# Design review: a minibinder against an anti-sigma factor antagonist

The target, an anti-sigma factor antagonist from Alphaproteobacteria (possibly a single domain of it): MSGTISVERSDKETVINIKGRFNFEMHSQFRTAYQEDTSKGQKGRKFVIDLSGTEYIDSSALGMLLLLREEAGTNESDIEIINAKPEIRKILETANFQRLFKIS

The starting minibinder, 89 residues long: SNEEKKEKLIEKMIEMIIDFLKYMKIFIKLIQEGLEELEEEEEEEEEDEEEIEEKKEQIRVLIQLLVEMIKDFMEEFKELMEELIELEQ

A model of the two together, with the target as the first chain:
């Protein structure tokens, strides 16, 4: 069972909310959620990945986050991951994501 | 129709391959960067042995994640290939 993605855009911020399972099945939806914002060359845009509703994450999801970081980095954008549940946060920390992302 | 279903399936498989290759490239880049940093630190006499071992473990984790991702992709792709083959009949 795949999850769902919702996006809220403002002037300088894109919030991507992920509910349910965050795995490879979500690759097209996740890319679509941020692709317009990274391709337009907007500098300083902040991306917030809200994992409050996320119940499962795998290595493909980690790859998706890393790709966003690389694409956002060409525009000097910040990425924050917020509200990860304890088990998900542990996965992120095991992959050492706190060195790559702001995690709150 | 079967022809319309085949076209959509092929498009899905192409998107899967493209995105998968992008994810693979990112993991490989991080592994390469980690190995380069490790090599530089091992050449220094004053390096912290605990810090070196932490970097080695980080690289091991990245490799394990890449392998897991490849396995999951191959299983999913194989299922779509079997579906496509059935539609060709």
């Amino acid at each position: 069972m795949s999850g769902t993605i919702s996006v809220e855009r403002s002037d300088k911020e894109t919030v991507i909310n992920i509910k349910g399972r965050f795995n490879f099945e979500m690759h097209s939806q996740f890319r679509t959620a941020y692709q317009e914002d990274t391709s337009k060359g907007q500098k300083g845009r902040k991306f917030v990945i809200d994992l409050s509703g996320t119940e499962y994450i795998d290595s493909s999801a980690l790859g998706m986050l890393l790709l966003l970081r690389e694409e956002a980095g060409t525009n000097e954008s910040d990425i924050e991951i917020i509200n990860a549940k304890p088990e998900i946060r542990k996965i992120l920390e095991t992959a050492n994501f706190q060195r790559l992302f702001k995690i709150s | 129709s079967n022809e319309e279903k085949k076209e959509k399936l092929i498009e899905k498989m192409i998107e899967m391959i493209i995105d998968f290759l992008k994810y693979m490239k990112i993991f490989i880049k991080l592994i390469q960067e980690g190995l380069e940093e490790l090599e530089e630190e091992e050449e220094e006499e004053e390096e912290d042995e605990e810090e070196i071992e932490e970097k080695k473990e980080q690289i091991r984790v990245l490799i394990q994640l890449l392998v897991e991702m490849i396995k999951d992709f191959m299983e999913e792709f194989k299922e779509l290939m079997e579906e496509l083959i059935e539609l060709e009949q």

The site is mostly helical. Target Phe24, Leu62, Gly63, Met64, Leu66 and Leu67 form a nonpolar surface, bordered by polar His27, Ser28, Ser59 and Ser60 and charged Glu25, Arg31, Asp58 and Glu70. The binder's first helix runs from target Phe24 and His27 toward Leu66 and Glu70. Its second passes target Asn96, Thr94 and Ser59 on the way back to Phe24.

Every structure and every verdict on binding here is computed, not measured. Each mutant is made from, and compared with, the incumbent, the best design so far.

## K29N and F73R

With K29N and F73R, predicted association with the target is disfavored relative to the starting design. On the first helix, binder Lys29 forms a salt bridge with target Glu70, whereas Asn29 finds no lasting partner. On the second, Arg73 still lies against target Phe24, as Phe73 does, and adds a hydrogen bond to target Ser60. The lost bridge or the new charge beside an aromatic ring could be responsible. Neither edit is kept.

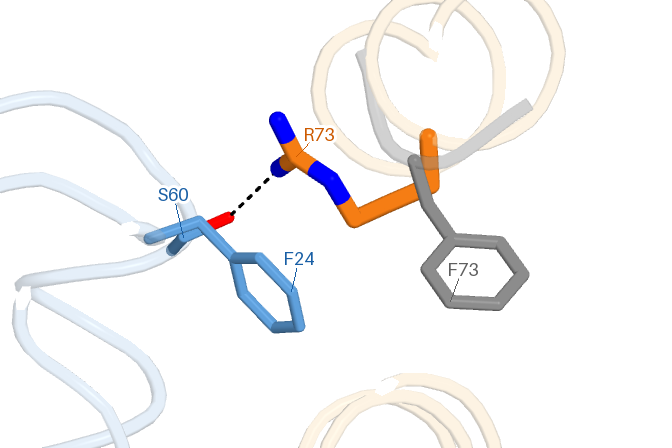
F73R beside target Phe24 and Ser60, with the old side chain in gray, the new one in orange and target residues in blue. Throughout, dashed lines are the polar contacts of just the one model drawn; the text follows the consensus of the predictions, so the two can differ.

## D19L

The D19L mutant, modelled with the target, appears to be a far weaker binder and is dropped. Binder Asp19, on the first helix, rests against target His27 and Arg31, hydrogen bonding to the former and forming a salt bridge with the latter. Leucine can form neither bond, a plausible cause, but the mutant's placement is too uncertain to read new contacts.

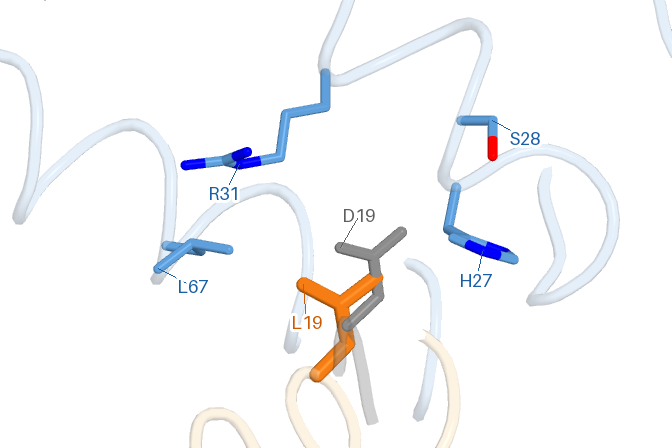
D19L with target His27, Ser28, Arg31 and Leu67.

## E53Q

E53Q brings essentially no change in predicted engagement of the target. Neither glutamate nor glutamine at this second-helix position holds a contact with the target, so the charge probably matters little. The starting design remains the incumbent.

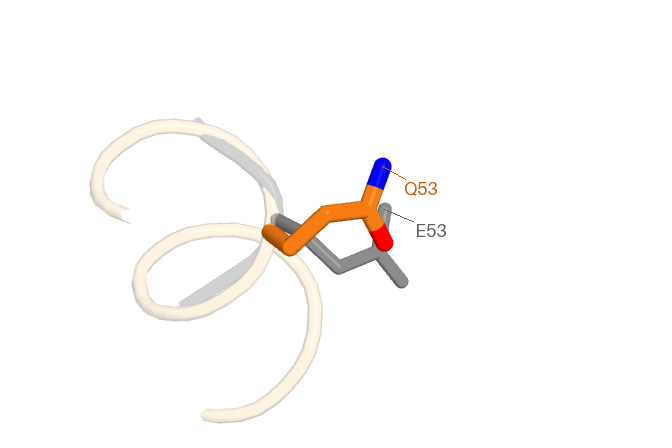
E53Q, with no target residue near enough to draw.

## K22H and F73H

The edits are K22H and F73H, and the binder's predicted grip loosens greatly. In the incumbent, Lys22 of the first helix leans on target Leu67, and Phe73 on target Phe24. Histidine may serve these nonpolar contacts poorly, but the mutant has no reliable docked arrangement and neither edit can be singled out. Both are discarded.

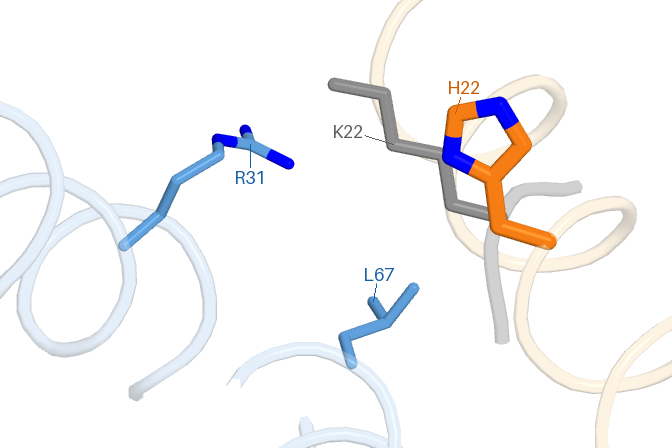
K22H with target Arg31 and Leu67.

## M69L

For the binder carrying M69L, predicted association is favored over the incumbent. Met69, on the second helix, touches target Ser59 and Ser60 and shares a backbone hydrogen bond with Ser59. Leu69 retains that bond and the Ser60 contact but no longer presses on Ser59. Binder Ile26 also parts from target Glu70, and binder Gln58 from target Asn96. These losses do not explain the gain, though the less flexible leucine may cost less to fix in place. M69L is carried forward.

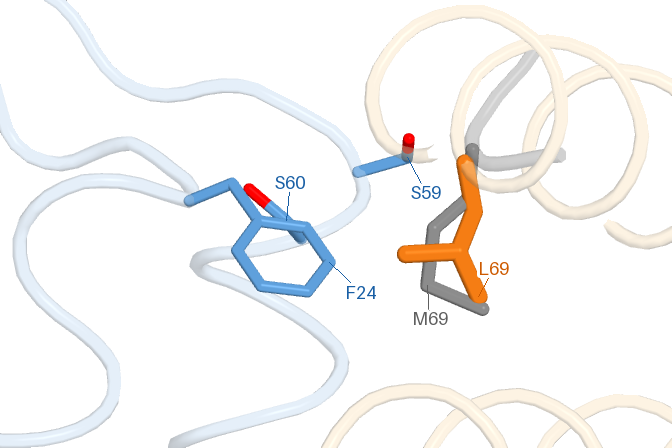
M69L with target Phe24, Ser59 and Ser60.

## L65H

Modelled in the complex, the L65H mutant looks like a stronger binder. Leu65, on the second helix, sits against target Ser59 and Leu62, with a backbone hydrogen bond to Ser59. His65 preserves all this and gains another hydrogen bond to that serine. A ring that can both pack and hydrogen bond seems well suited to this boundary between polar and nonpolar surface. L65H joins M69L in the incumbent.

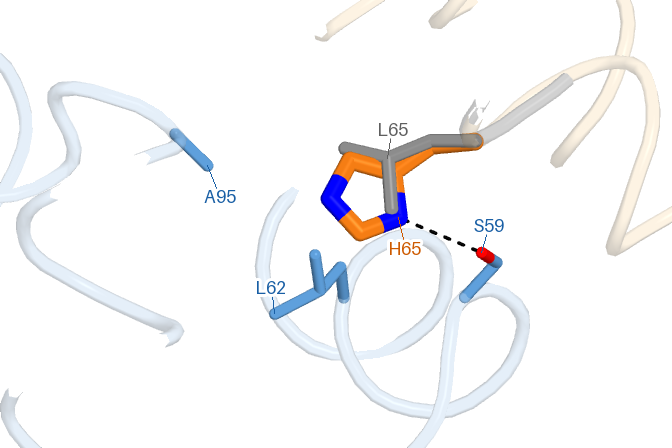
L65H with target Ser59, Leu62 and Ala95.

## D19K and F20V

The computed outcome of D19K with F20V is a large loss of engagement. Lysine puts a positive charge where binder Asp19 pairs with target Arg31, and valine removes the ring that binder Phe20 sets against target Phe24. Either could hurt, but the complex is too uncertain to show how. The incumbent stands.

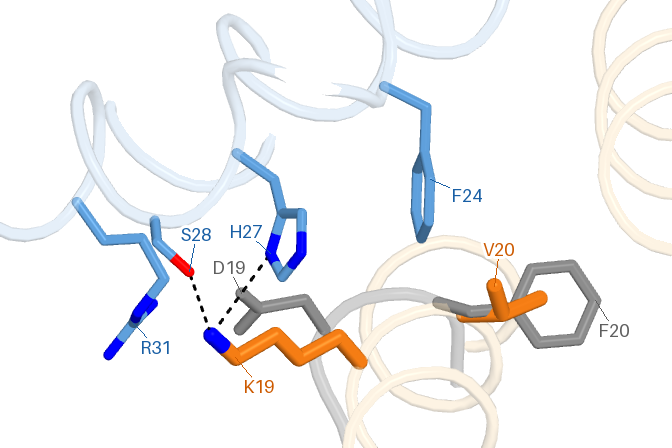
D19K and F20V with target Phe24, His27, Ser28 and Arg31.

## M16A and E76Y

The binder takes on M16A and E76Y, and its predicted grip tightens. On the first helix, Met16 lies against target Phe24, while Ala16 only grazes Phe24 and His27. On the second, Glu76 touches target Phe24 but holds its negative charge near target Glu25. Tyr76 spreads across target Phe24, Glu25 and His27, and binder Leu69 now reaches Phe24 too.

Tyrosine plausibly trades repulsion for broader packing, perhaps using room that alanine frees, but neither edit is tested alone. Both are carried forward.

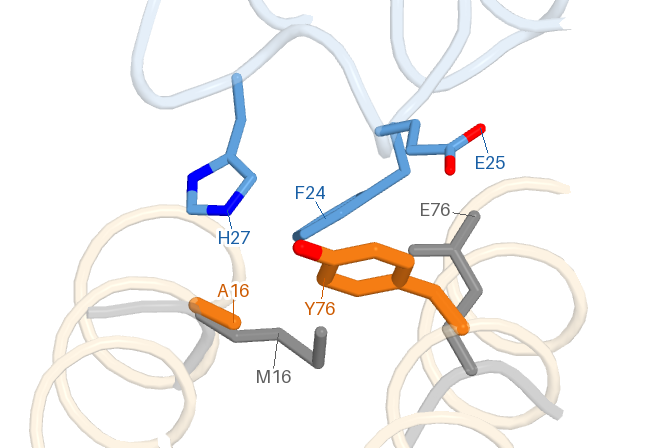
E76Y and M16A with target Phe24, Glu25 and His27.

## D19G

With D19G, predicted association is less favorable than the incumbent's. Binder Gly19 merely brushes target Phe24 and His27, giving up aspartate's bonds to target His27 and Arg31. Binder Glu15, which also pairs with Arg31 in the incumbent, loses its salt bridge, and binder Lys22 now has its positive charge near that arginine. Binder Tyr76 slips off His27 as well. Asp19 thus appears to organize its neighbors, and it stays.

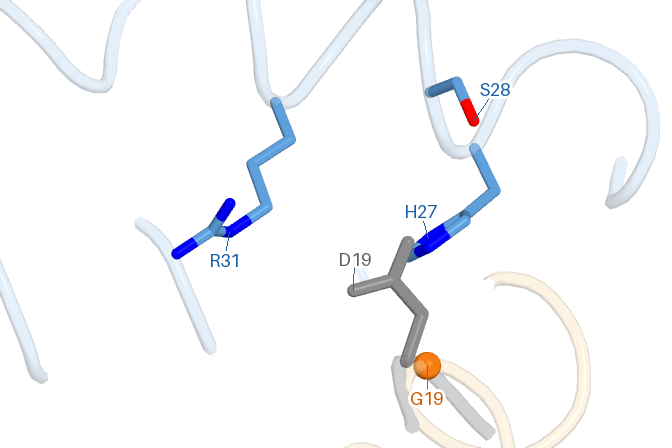
D19G with target His27, Ser28 and Arg31.

## L35V and E79K

The mutant with L35V and E79K is modelled as much the same in binding strength. Position 35, on the first helix, has no persistent target contact with either side chain. On the second helix, Glu79 has none either, and Lys79 only skims target Glu25, probably too lightly for the opposite charges to help. Neither edit is retained.

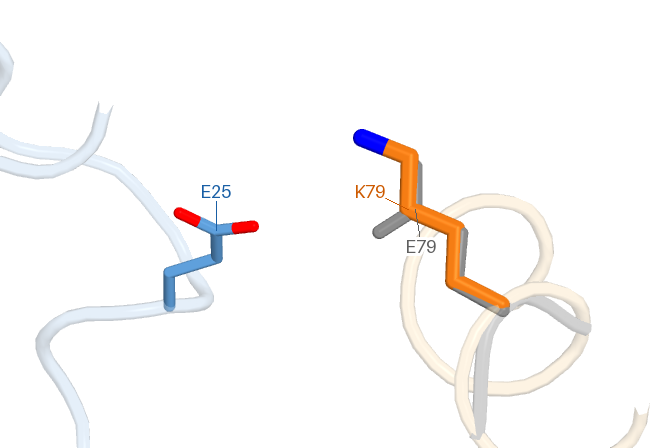
E79K with target Glu25.

## D19L on the current incumbent

The outcome of D19L in this newer background is a loss of predicted engagement. This time the contacts can be read: Leu19 fits against target His27 and Arg31, but without aspartate's hydrogen bond or salt bridge. As with glycine, binder Glu15 loses its bridge to Arg31 and binder Lys22 sits near that like charge. Filling the space seems insufficient, and Asp19 is kept.

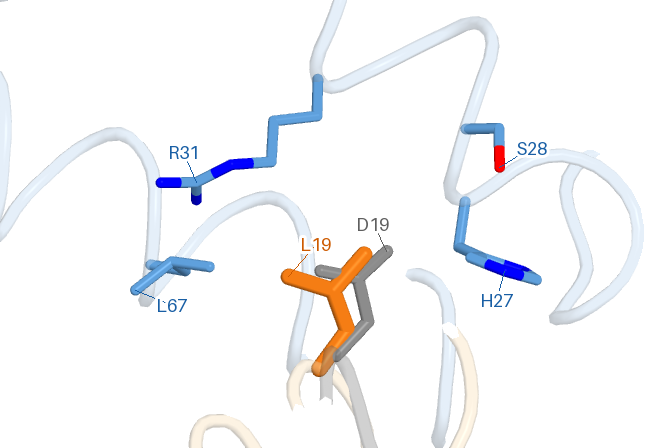
D19L among target His27, Ser28, Arg31 and Leu67.

## E68Y

The edit is E68Y, and the expected grip stays about as it is. Glu68, on the second helix, makes only glancing contact with target Ser59, and the larger tyrosine does no more. Binder Gln58 loses its hydrogen bond to target Asn96, present again in the incumbent, at no evident cost. The edit is not adopted.

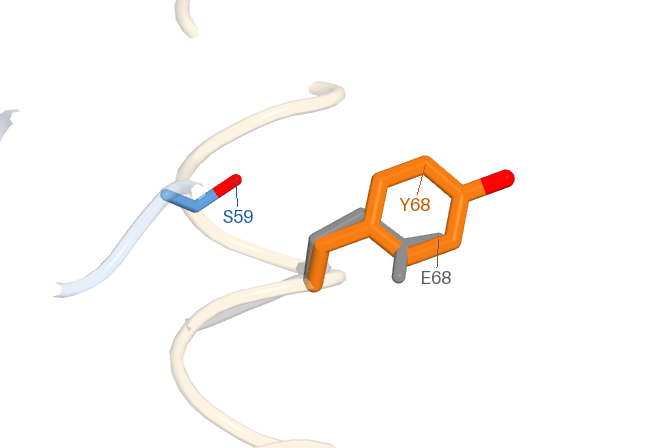
E68Y with target Ser59.

## D19E and F73I

For the binder carrying D19E and F73I, computed association is disfavored. Glu19 keeps the salt bridge to target Arg31 and touches target Phe24 and His27, but lacks the hydrogen bond to His27. Ile73, like phenylalanine, meets Phe24. Nearby, binder Glu15, Phe20 and Tyr23 lose their respective contacts with target Arg31, Phe24 and His27. The longer acid may unsettle this cluster, although isoleucine could also be responsible. Both edits are dropped.

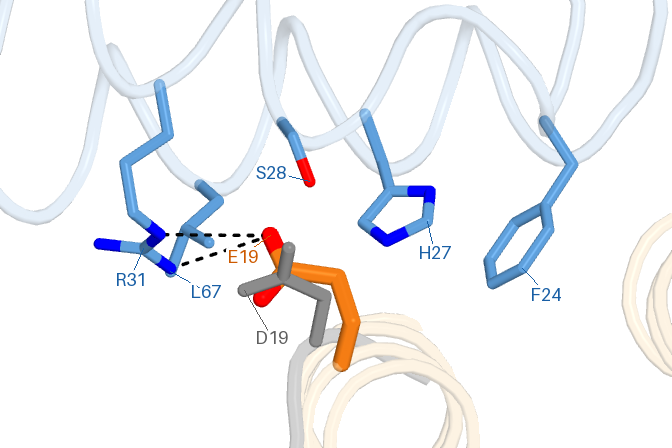
D19E with target Phe24, His27, Ser28, Arg31 and Leu67.

## L69Y

The L69Y mutant is predicted to be a much weaker binder. Tyr69 contacts target Phe24 and Ser60 just as leucine does. Binder Phe20, however, loses touch with Phe24, and like charges approach each other: binder Lys55 with target Arg99, and binder Glu79 with target Glu25. The ring may be too bulky for a spot that accepts methionine and leucine, shifting the binder. Leu69 remains.

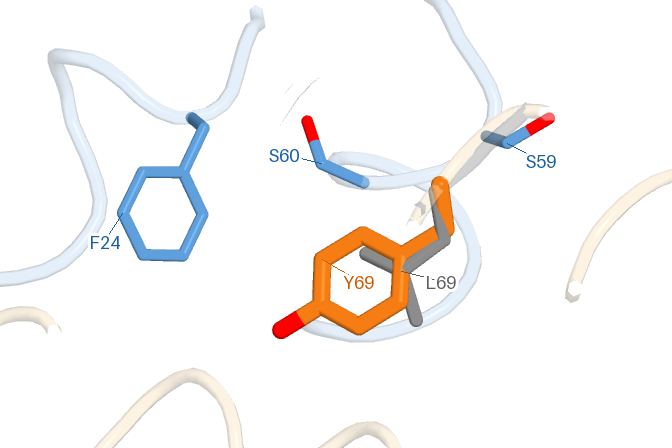
L69Y with target Phe24, Ser59 and Ser60.

## E15N

E15N makes no appreciable difference to predicted engagement. Glu15, on the first helix, hydrogen bonds to target Ser28 and bridges to target Arg31, while Asn15 scarcely reaches target His27 and Arg31. Those bonds appear dispensable, perhaps because binder Asp19 still pairs with the arginine. The incumbent is unchanged.

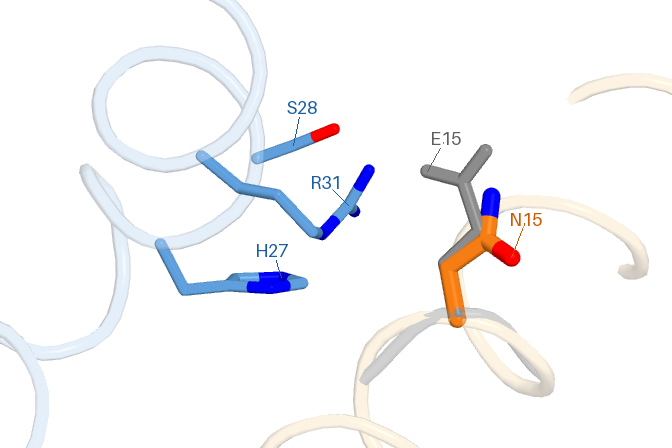
E15N with target His27, Ser28 and Arg31.

## E68Q

The binder is altered by E68Q, and its modelled grip holds roughly level. Gln68 settles against target Ser59 more fully than glutamate does, while binder Leu69 loses contact with target Phe24. Together with E68Y, this suggests a tolerant position at the rim. Glu68 is kept.

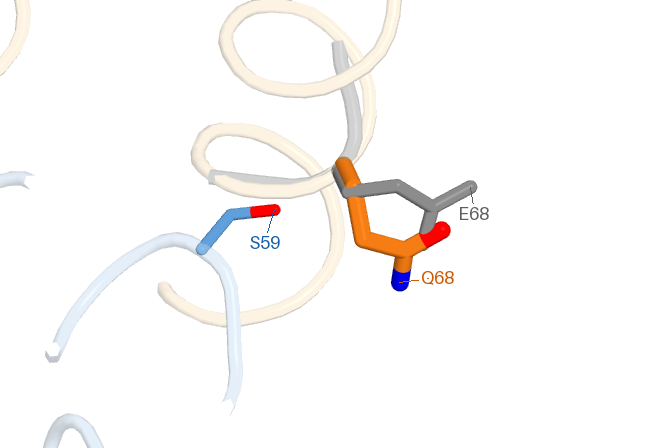
E68Q with target Ser59.

## The final design

The best design overall carries M16A, L65H, M69L and E76Y: SNEEKKEKLIEKMIEAIIDFLKYMKIFIKLIQEGLEELEEEEEEEEEDEEEIEEKKEQIRVLIQHLVELIKDFMEYFKELMEELIELEQ

It is predicted to bind far better than the starting design, and its interface is modelled with confidence.

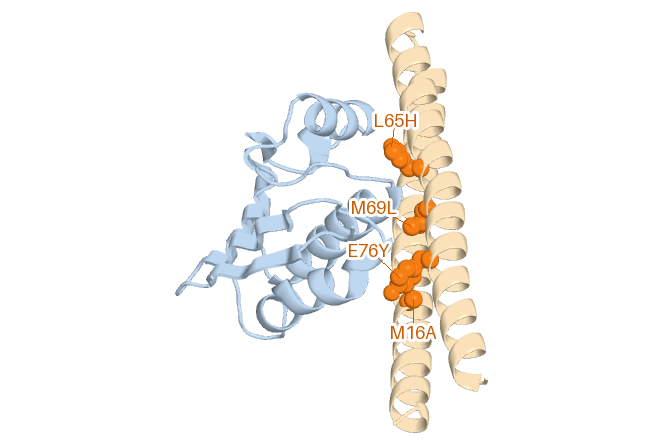
The whole final complex, with the target in pale blue, the binder in pale orange and side chains that differ from the start as orange spheres.

## What this target wants

On the binder's first helix, the predictions favor aspartate at position 19, bonding to both target His27 and Arg31. Leucine and glycine each fare worse there, as do lysine and glutamate when paired with other edits. Binder Phe20, Tyr23, Ile26, Phe27 and Leu30 cover the nonpolar surface from target Phe24 to Leu67, though none is tested alone.

On the second helix, they favor histidine at 65 to pack and hydrogen bond at target Ser59, and a compact aliphatic leucine at 69. They also favor tyrosine at 76 together with a small alanine at 16, beside target Phe24, Glu25 and His27.

The predictions argue against replacing binder Asp19 or putting a bulky tyrosine at 69. Less certainly, since the evidence comes from paired edits, they support keeping binder Phe20, Lys22, Lys29 and Phe73. The edits tried at binder positions 15, 35, 53, 68 and 79 leave predicted binding about the same.